# Shaping a nanobody against a thioredoxin

The target is a thioredoxin from Ruminiclostridium sufflavum, a member of a family of small redox proteins.

Target sequence: MPVRITENNFKQEILQSRIPVLVEFFTDGCVTCKKFSPLLAEIEEEFKGRVRVYKINANINEKLVAEYTILSAPSLLFFSSGKEIERKTGIYAKEQIAETLNKILEESK

Starting nanobody: QVQLVESGGGLVQPGRSLRLSCAASGYTGIIILMAWYRQAPGKQRELVASIFSSGRPYYADSVKGRFTISRDNGKNTVYLQMNSLKPEDTAVYYCNVMLGQYWGQGTQVTVSS

Predicted complex (target, then binder):
């Protein structure tokens, strides 16, 4: 299960990560976010040691929501070398997310 | 695509109440920020109230204490309860989501004797 992070450790865990990071912005009471959670857990296990996977609760991290212009939940943000390089809003199949991560890993070599 | 359906406008006497609603459809996730704006004849459109997905509200000073914004996250629906209406509240009221990305057509509110 992906660890939840906040504004307090965002820089350390995401921007300063030496490997790519996948972040889900979610909200409390989001049914589609809850249905998506098992997929994220599978992605985390598949990419263990190669990609970090985190979750951020948009309801209690308003500064990050504003800074990254998070308009809806769920939103997936892909980071590499301290920069957001891609974003997916809504629900995607596991294979689509994995394809994006593999491409990011290939380009970061 | 997000589609906005507004309702609840009308003609009322000063001191009465109206409740506006706006349902956002075509999206199955949660919209983070939902808002009501209004525009009176000859004036610029102004923010009336907004509400974050957490339920945290903001109100313009001119309506604070009289209007209450609320939302149902499961339905992506925002409401504006307008109490103690004044002639100065007469305007077209617009629903807005995603920081101006989507607007409703507006609903007329007229407060007159």
């Amino acid at each position: 299960m992906p660890v939840r992070i906040t504004e307090n450790n965002f820089k350390q865990e995401i921007l300063q990560s030496r490997i790519p990071v996948l972040v889900e912005f979610f909200t409390d009471g989001c049914v589609t976010c809850k249905k998506f959670s098992p997929l994220l857990a599978e992605i985390e296990e598949e990419f263990k040691g190669r990609v970090r996977v985190y979750k951020i609760n948009a309801n209690i991290n308003e500064k990050l929501v504003a800074e990254y212009t998070i308009l809806s939940a769920p939103s997936l943000l892909f980071f590499s070398s301290g920069k957001e390089i891609e974003r997916k809003t809504g629900i995607y199949a596991k294979e689509q997310i994995a394809e994006t991560l593999n491409k990011i890993l290939e380009e970061s070599k | 695509q997000v589609q906005l359906v507004e309702s609840g406008g009308g003609l009322v006497q000063p001191g009465r109440s109206l409740r506006l609603s706006c349902a956002a459809s075509g999206y199955t996730g949660i919209i983070i920020l939902m808002a009501w704006y209004r525009q009176a004849p000859g004036k610029q459109r102004e923010l009336v109230a907004s509400i974050f997905s957490s339920g945290r509200p903001y109100y313009a000073d001119s309506v604070k204490g009289r209007f209450t914004i609320s939302r149902d996250n499961g339905k992506n629906t925002v409401y504006l309860q307008m109490n103690s209406l004044k002639p100065e509240d007469t305007a077209v009221y617009y629903c807005n989501v995603m920081l101006g990305q989507y607007w409703g057509q507006g609903t007329q509110v007229t407060v007159s004797s």

The site spans the target's loop residues T27, G29, C30, A58, N59, T69 to P74 and G90, helical E62, V65 and A66, and strand residue T89. Numbering runs sequentially along each chain, without an antibody scheme.

Initially, the binder's CDR1 loop lies against target C30 and I70 to A73, CDR2 meets A58, N59, E62 and V65, and CDR3 touches L71. Every structure and outcome here comes from computation, and none is measured in a laboratory. Each round alters the binder and is compared with the current lead, the best design so far.

## Round 1: M98G

What happens when M98 in CDR3 loses its side chain?

Result: Predicted affinity is lower, and the starting design remains the current lead. The methionine packs against target L71, whereas the glycine variant cannot be placed reliably. In this setting, that hydrophobic contact may help hold the binder.

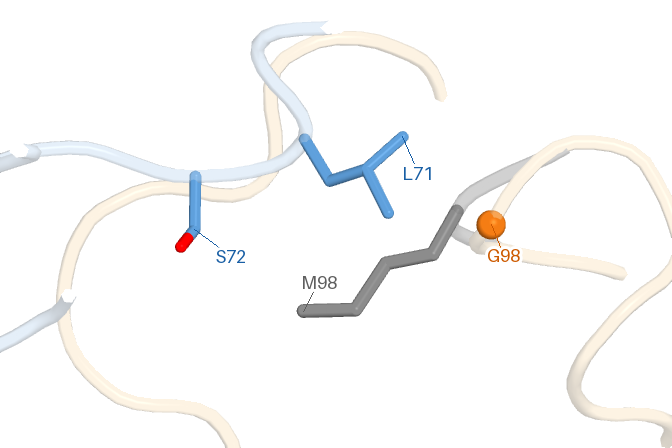
M98G overlaid on the earlier pose near target L71 and S72, with the old side chain gray, the new one orange and target residues blue. In every panel, a dashed line is a polar contact in that particular model; the text follows the consensus of the predictions, so the two can differ.

## Round 2: I32L, S53V and P57T

How does the binder fare with I32L in CDR1 plus S53V and P57T in CDR2?

Result: Predicted affinity is higher, and all three substitutions carry forward. L32 keeps isoleucine's packing on target I70, L71 and S72 and its backbone hydrogen bond to L71, while also reaching A58 and V65. Position 53 trades a hydrogen bond to target N59 for packing on T27, which binder I30 now touches too. Neither residue at 57 makes lasting contact. Broader hydrophobic packing may explain the gain, though this round cannot divide the credit.

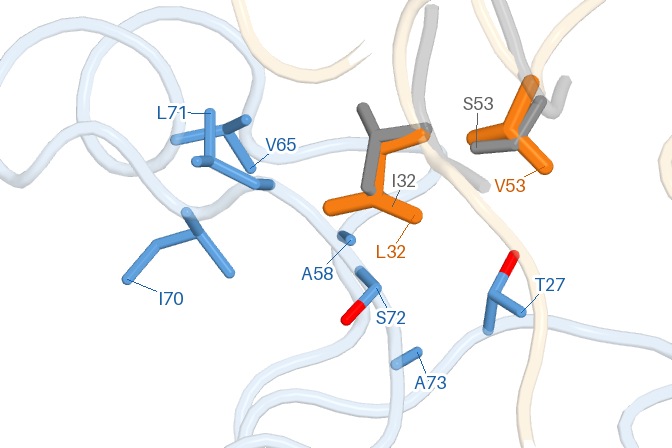
I32L and S53V among target T27, A58, V65 and I70 to A73.

## Round 3: Y27R, T28A and F52L

What follows from combining Y27R and T28A in CDR1 with F52L in CDR2?

Result: Predicted affinity is much lower, with no dependable pose. In the current lead, Y27 packs on target S72, T28 touches target I91 and makes a backbone hydrogen bond to target T32, and F52 covers E62 and V65. Two aromatic rings disappear together, but no single substitution can be blamed.

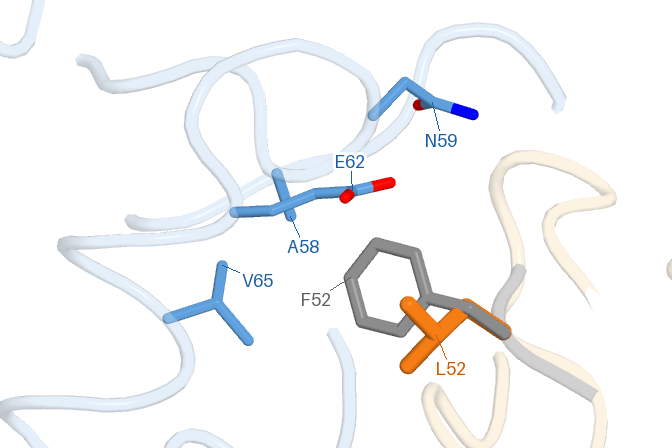
F52L beside target A58, N59, E62 and V65.

## Round 4: L32D

What does aspartate do at position 32?

Result: The variant has much lower predicted affinity and no well-defined placement. Leucine sits among target A58, V65, I70, L71 and S72. Burying a carboxylate in these largely nonpolar surroundings would probably cost hydration without supplying a charged partner.

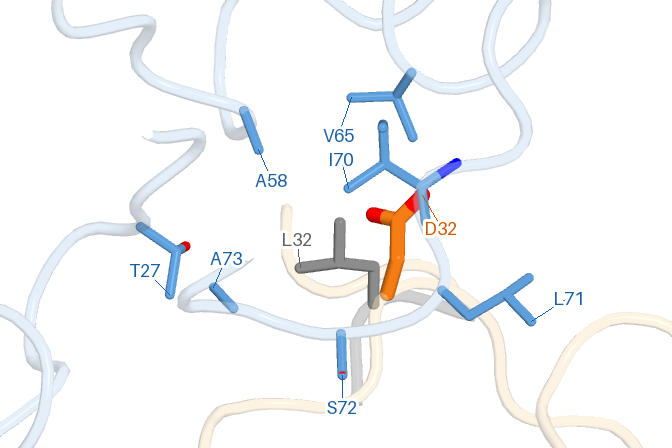
L32D overlaid on the earlier pose near target A58, V65, I70 and L71.

## Round 5: M98G

How does M98G fare in a binder carrying L32, V53 and T57?

Result: Predicted affinity is much higher, and G98 joins the current lead. Methionine's packing on target L71 gives way to a faint touch on T69 and L71. Meanwhile, binder V97 gains contact with L71, and L99 with A66 and T69.

Removing the side chain may let CDR3 settle differently once the round 2 substitutions support the interface. The same change lowers predicted affinity in round 1, so its value depends on the rest of the binder.

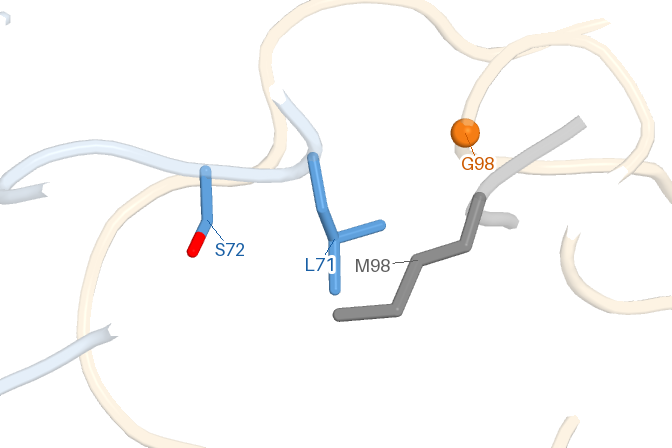
M98G near target L71 and S72.

## Round 6: V53L

What is the effect of lengthening V53 to leucine?

Result: Much lower predicted affinity follows, and the complex becomes uncertain. Valine packs against target T27 and N59 in the current lead. The longer side chain may crowd that space.

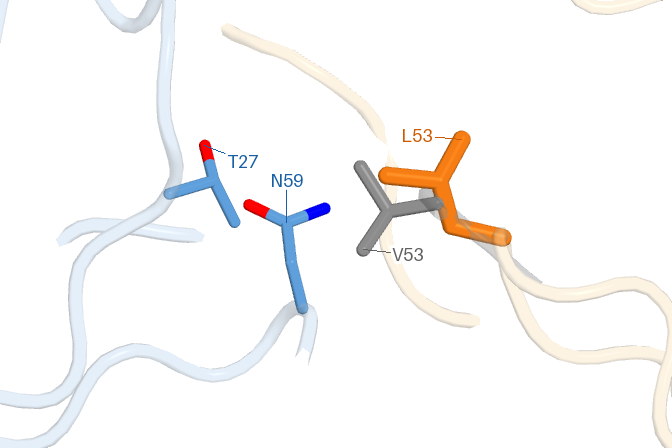
V53L beside target T27 and N59.

## Round 7: L32F

How does an aromatic ring compare with L32?

Result: With phenylalanine, predicted affinity is much lower and no credible pose emerges. The ring is hydrophobic, but perhaps too large and rigid for leucine's space between target A58, V65 and I70 to S72.

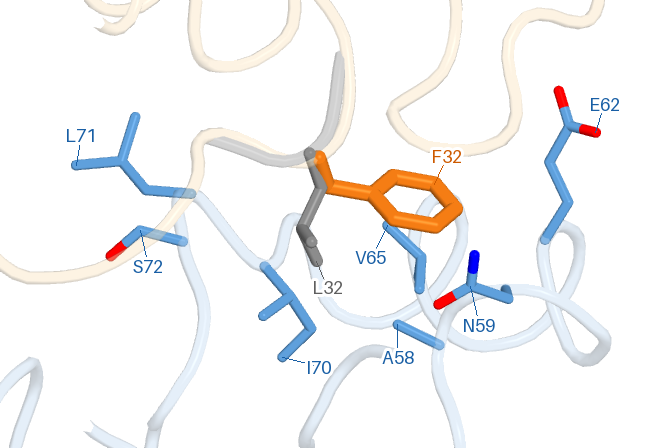
L32F overlaid on the earlier pose near target A58, V65 and I70 to S72.

## Round 8: I30V

What happens when I30 in CDR1 is shortened to valine?

Result: Predicted affinity is essentially unchanged, and the current lead keeps I30. Both residues pack on target T27 and C30 and share a backbone hydrogen bond with A73. Isoleucine's extra carbon appears to add little.

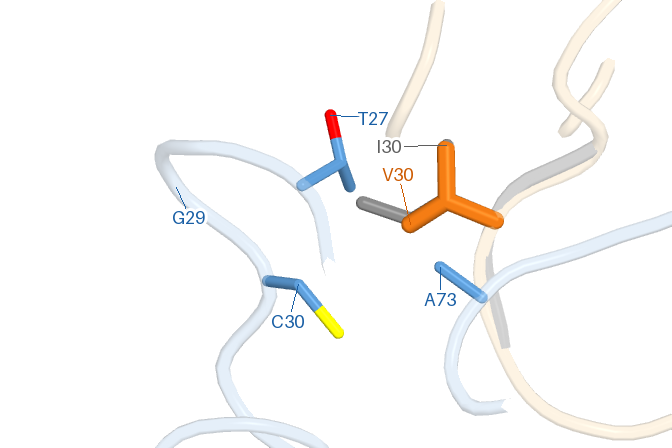
I30V near target T27, G29, C30 and A73.

## Round 9: L32T

What does threonine bring to position 32?

Result: Predicted affinity is much lower, and the binder's position is unresolved. Being shorter and more polar than leucine, threonine probably underfills the space by target A58, V65 and I70.

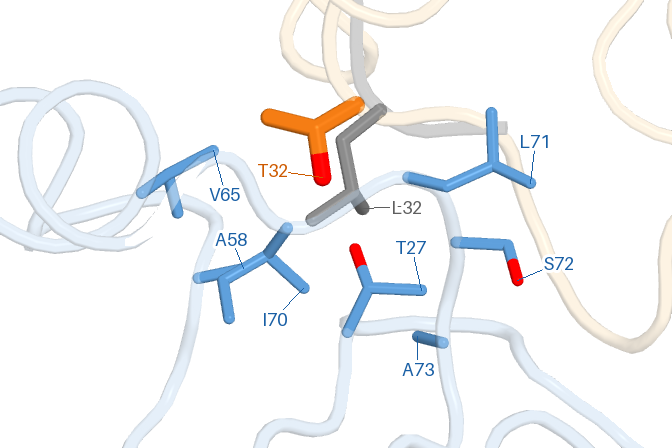
L32T overlaid on the earlier pose near target A58, V65, I70 and L71.

## Round 10: L32I

How does returning L32 to isoleucine affect the design?

Result: This substitution gives much lower predicted affinity. I32 touches the same target residues and retains the backbone hydrogen bond to L71, although binder I30 loses target T27. The contacts hardly explain so large a drop. Branching closer to the backbone may subtly disturb the loop's fit.

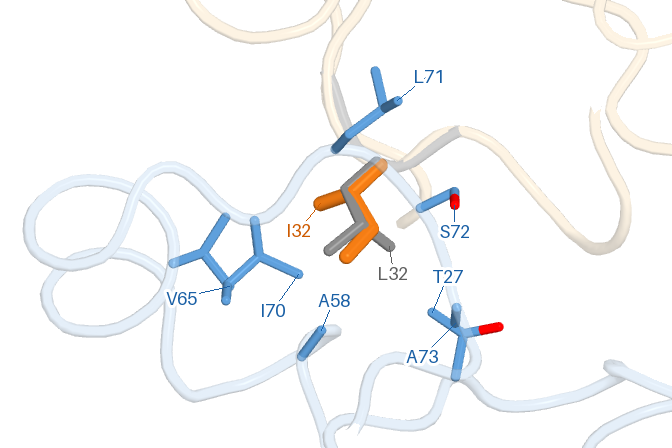
L32I among target T27, A58, V65 and I70 to A73.

## Round 11: I30F, F52Y and G98R

What comes of making I30F, F52Y and G98R together?

Result: Predicted affinity is much lower, and no trustworthy complex is modelled. The substitutions put a ring where I30 meets target T27 and C30, add a hydroxyl where F52 meets A58, N59, E62 and V65, and introduce a long, charged side chain near L71. Any of these could cause crowding.

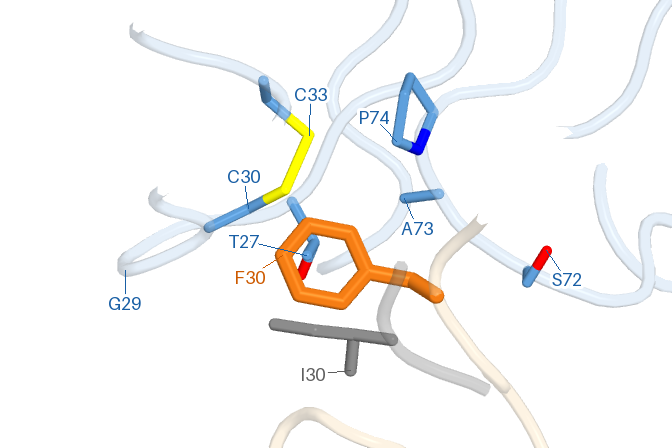
I30F overlaid on the earlier pose near target T27, C30, C33 and A73.

## Round 12: L32I, T57P and G98L

How do L32I, T57P and G98L work in combination?

Result: Together they yield much lower predicted affinity. L98 and binder L99 gain packing on target L71, and position 57 still has no persistent partner. However, I32 no longer reaches target A58 or V65, binder I30 loses T27, and F52 loses A58 and N59. L32I alone causes a large drop in round 10, so the effects of the other two remain unclear.

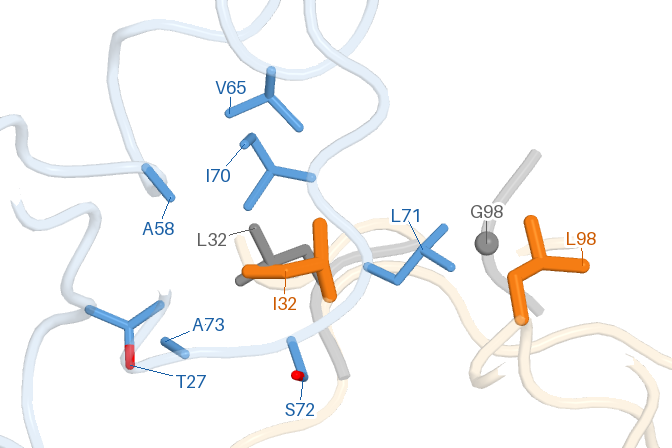
L32I and G98L with target A58, V65 and I70 to A73.

## Round 13: F52A

What happens when F52 in CDR2 becomes alanine?

Result: Without the ring, predicted affinity is much lower. Phenylalanine spans target A58, N59, E62 and V65, while alanine only grazes E62. Binder V53 also loses N59. This isolated substitution suggests that broad coverage here matters greatly.

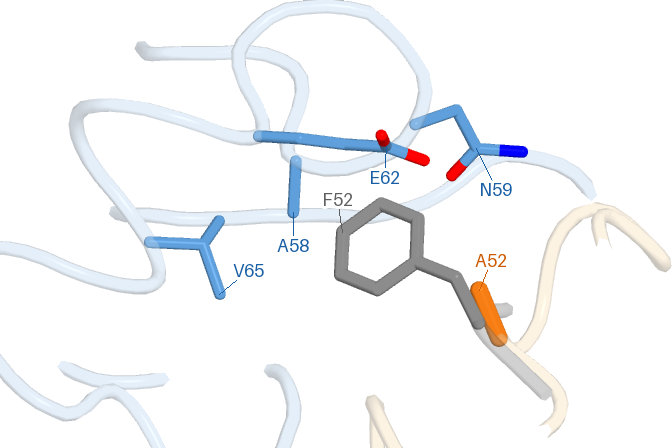
F52A beside target A58, N59, E62 and V65.

## Round 14: I30M, F52Q and R56Y

How does the binder respond to I30M, F52Q and R56Y?

Result: Predicted affinity is much lower, with no convincing arrangement of the chains. Methionine adds flexibility by target T27 and C30, glutamine replaces the ring over V65, and tyrosine cannot reproduce R56's salt bridge to target E62. Each is a plausible contributor.

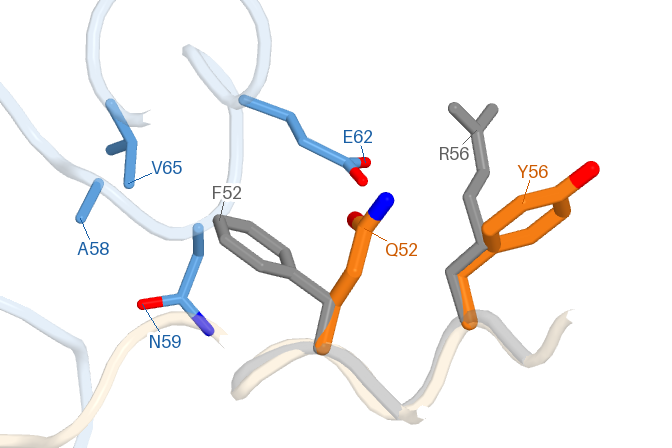
F52Q and R56Y overlaid on the earlier pose near target A58, N59, E62 and V65.

## Round 15: G29N

What does giving binder G29 an asparagine side chain do?

Result: Predicted affinity is higher, and N29 enters the current lead. In CDR1, glycine merely brushes target A73 and P74. Asparagine packs on S72 and A73 and hydrogen-bonds to S72 and the P74 backbone. Its small amide seems well matched to this loop's polar groups.

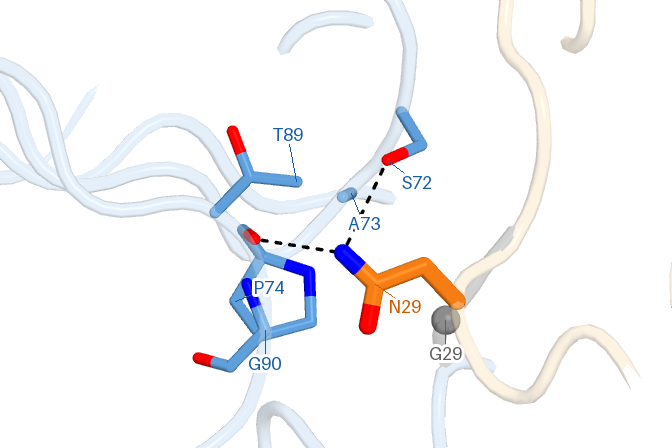
G29N near target S72, A73, P74, T89 and G90.

## Round 16: L99Y

How does tyrosine compare with L99 in CDR3?

Result: Tyrosine gives higher predicted affinity and is retained in the current lead. It preserves leucine's packing on target A66 and T69 and extends to V65. Wider coverage of the helix presumably outweighs the contacts lost between binder F52 and target N59, and between binder Q101 and target T69.

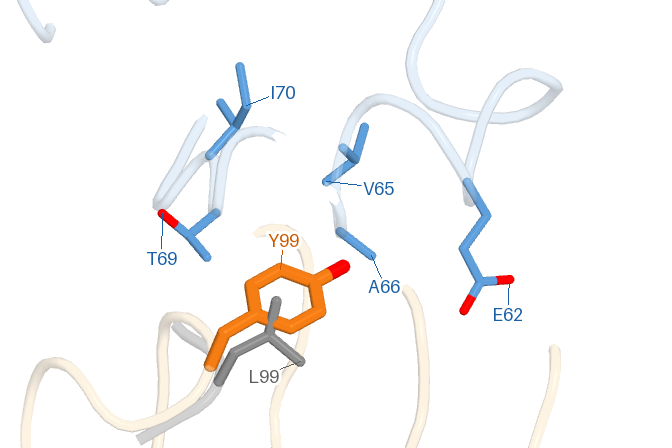
L99Y near target E62, V65, A66, T69 and I70.

## Round 17: I30T

What is the effect of a polar threonine in place of I30?

Result: Predicted affinity stays about the same, so I30 remains. Threonine gives up packing on target T27 and C30 but keeps the backbone hydrogen bond to A73, while binder V53 picks up T27. As with valine, the backbone interaction may matter more than the side chain's packing.

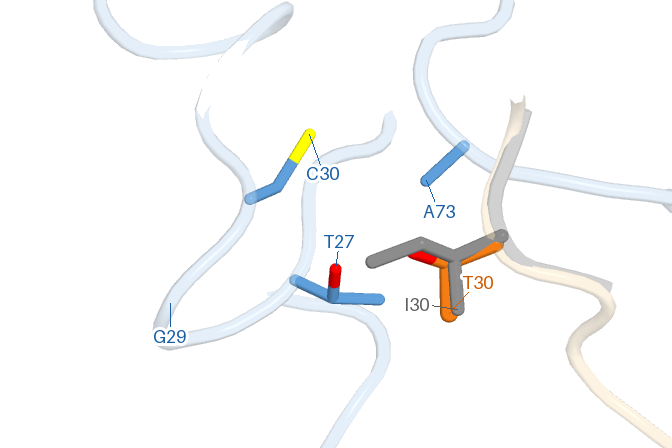
I30T near target T27, G29, C30 and A73.

## Round 18: Y27E, F52A and G98S

What follows from Y27E, F52A and G98S together?

Result: Predicted affinity is much lower. E27 loses tyrosine's hydrogen bond and packing with target S72, and A52 scarcely reaches E62. Binder S98 and Y99 gain target L71, but V97 loses it, and Y99 leaves V65 and A66. New contacts from binder V53 to T27 and S54 to E62 apparently do not compensate. F52A could suffice to explain the drop, given round 13.

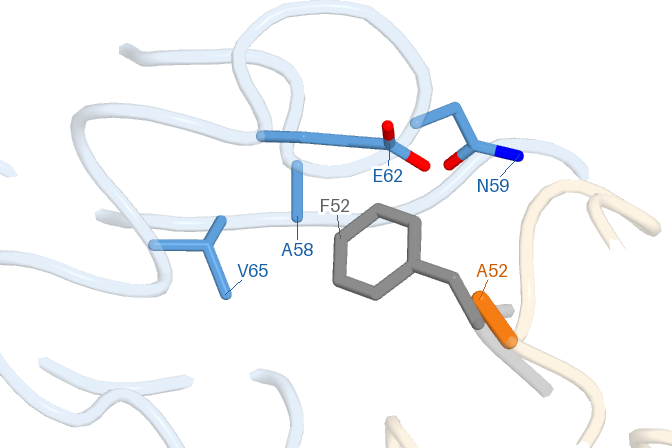
F52A beside target A58, N59, E62 and V65.

## The resulting design

The best design comes from round 16 and carries G29N, I32L, S53V, P57T, M98G and L99Y. Its interface is modelled with confidence, and its predicted affinity is much higher than the starting nanobody's.

Final sequence: QVQLVESGGGLVQPGRSLRLSCAASGYTNIILLMAWYRQAPGKQRELVASIFVSGRTYYADSVKGRFTISRDNGKNTVYLQMNSLKPEDTAVYYCNVGYGQYWGQGTQVTVSS

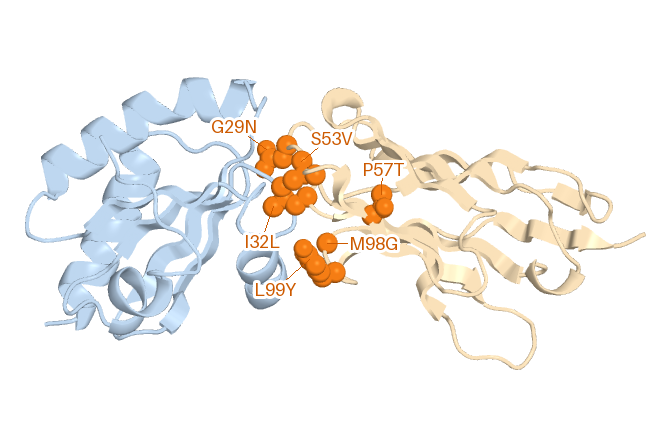
The whole final complex, with the target pale blue, the binder pale orange and side chains that differ from the start as orange spheres.

## What this target wants from a binder

The predictions favor a CDR1 that hydrogen-bonds backbone to backbone with target L71 and A73. Binder position 32 prefers leucine, wedged among target A58, V65 and I70 to S72. Asparagine at 29 supplies additional hydrogen bonds, alongside Y27 on target S72. Position 30 accepts isoleucine, valine or threonine.

Over the target's helix, they favor aromatic coverage from binder F52 and Y99. Binder R56 pairs with target E62, although its contribution is never isolated. Glycine is favored at 98 once L32, V53 and T57 are present, with binder V97 and Y102 covering target L71.

The predictions argue against aspartate, threonine, phenylalanine or isoleucine at 32, alanine at 52, and leucine in place of V53. They favor side chains whose shape fits the local space over added hydrophobic bulk alone.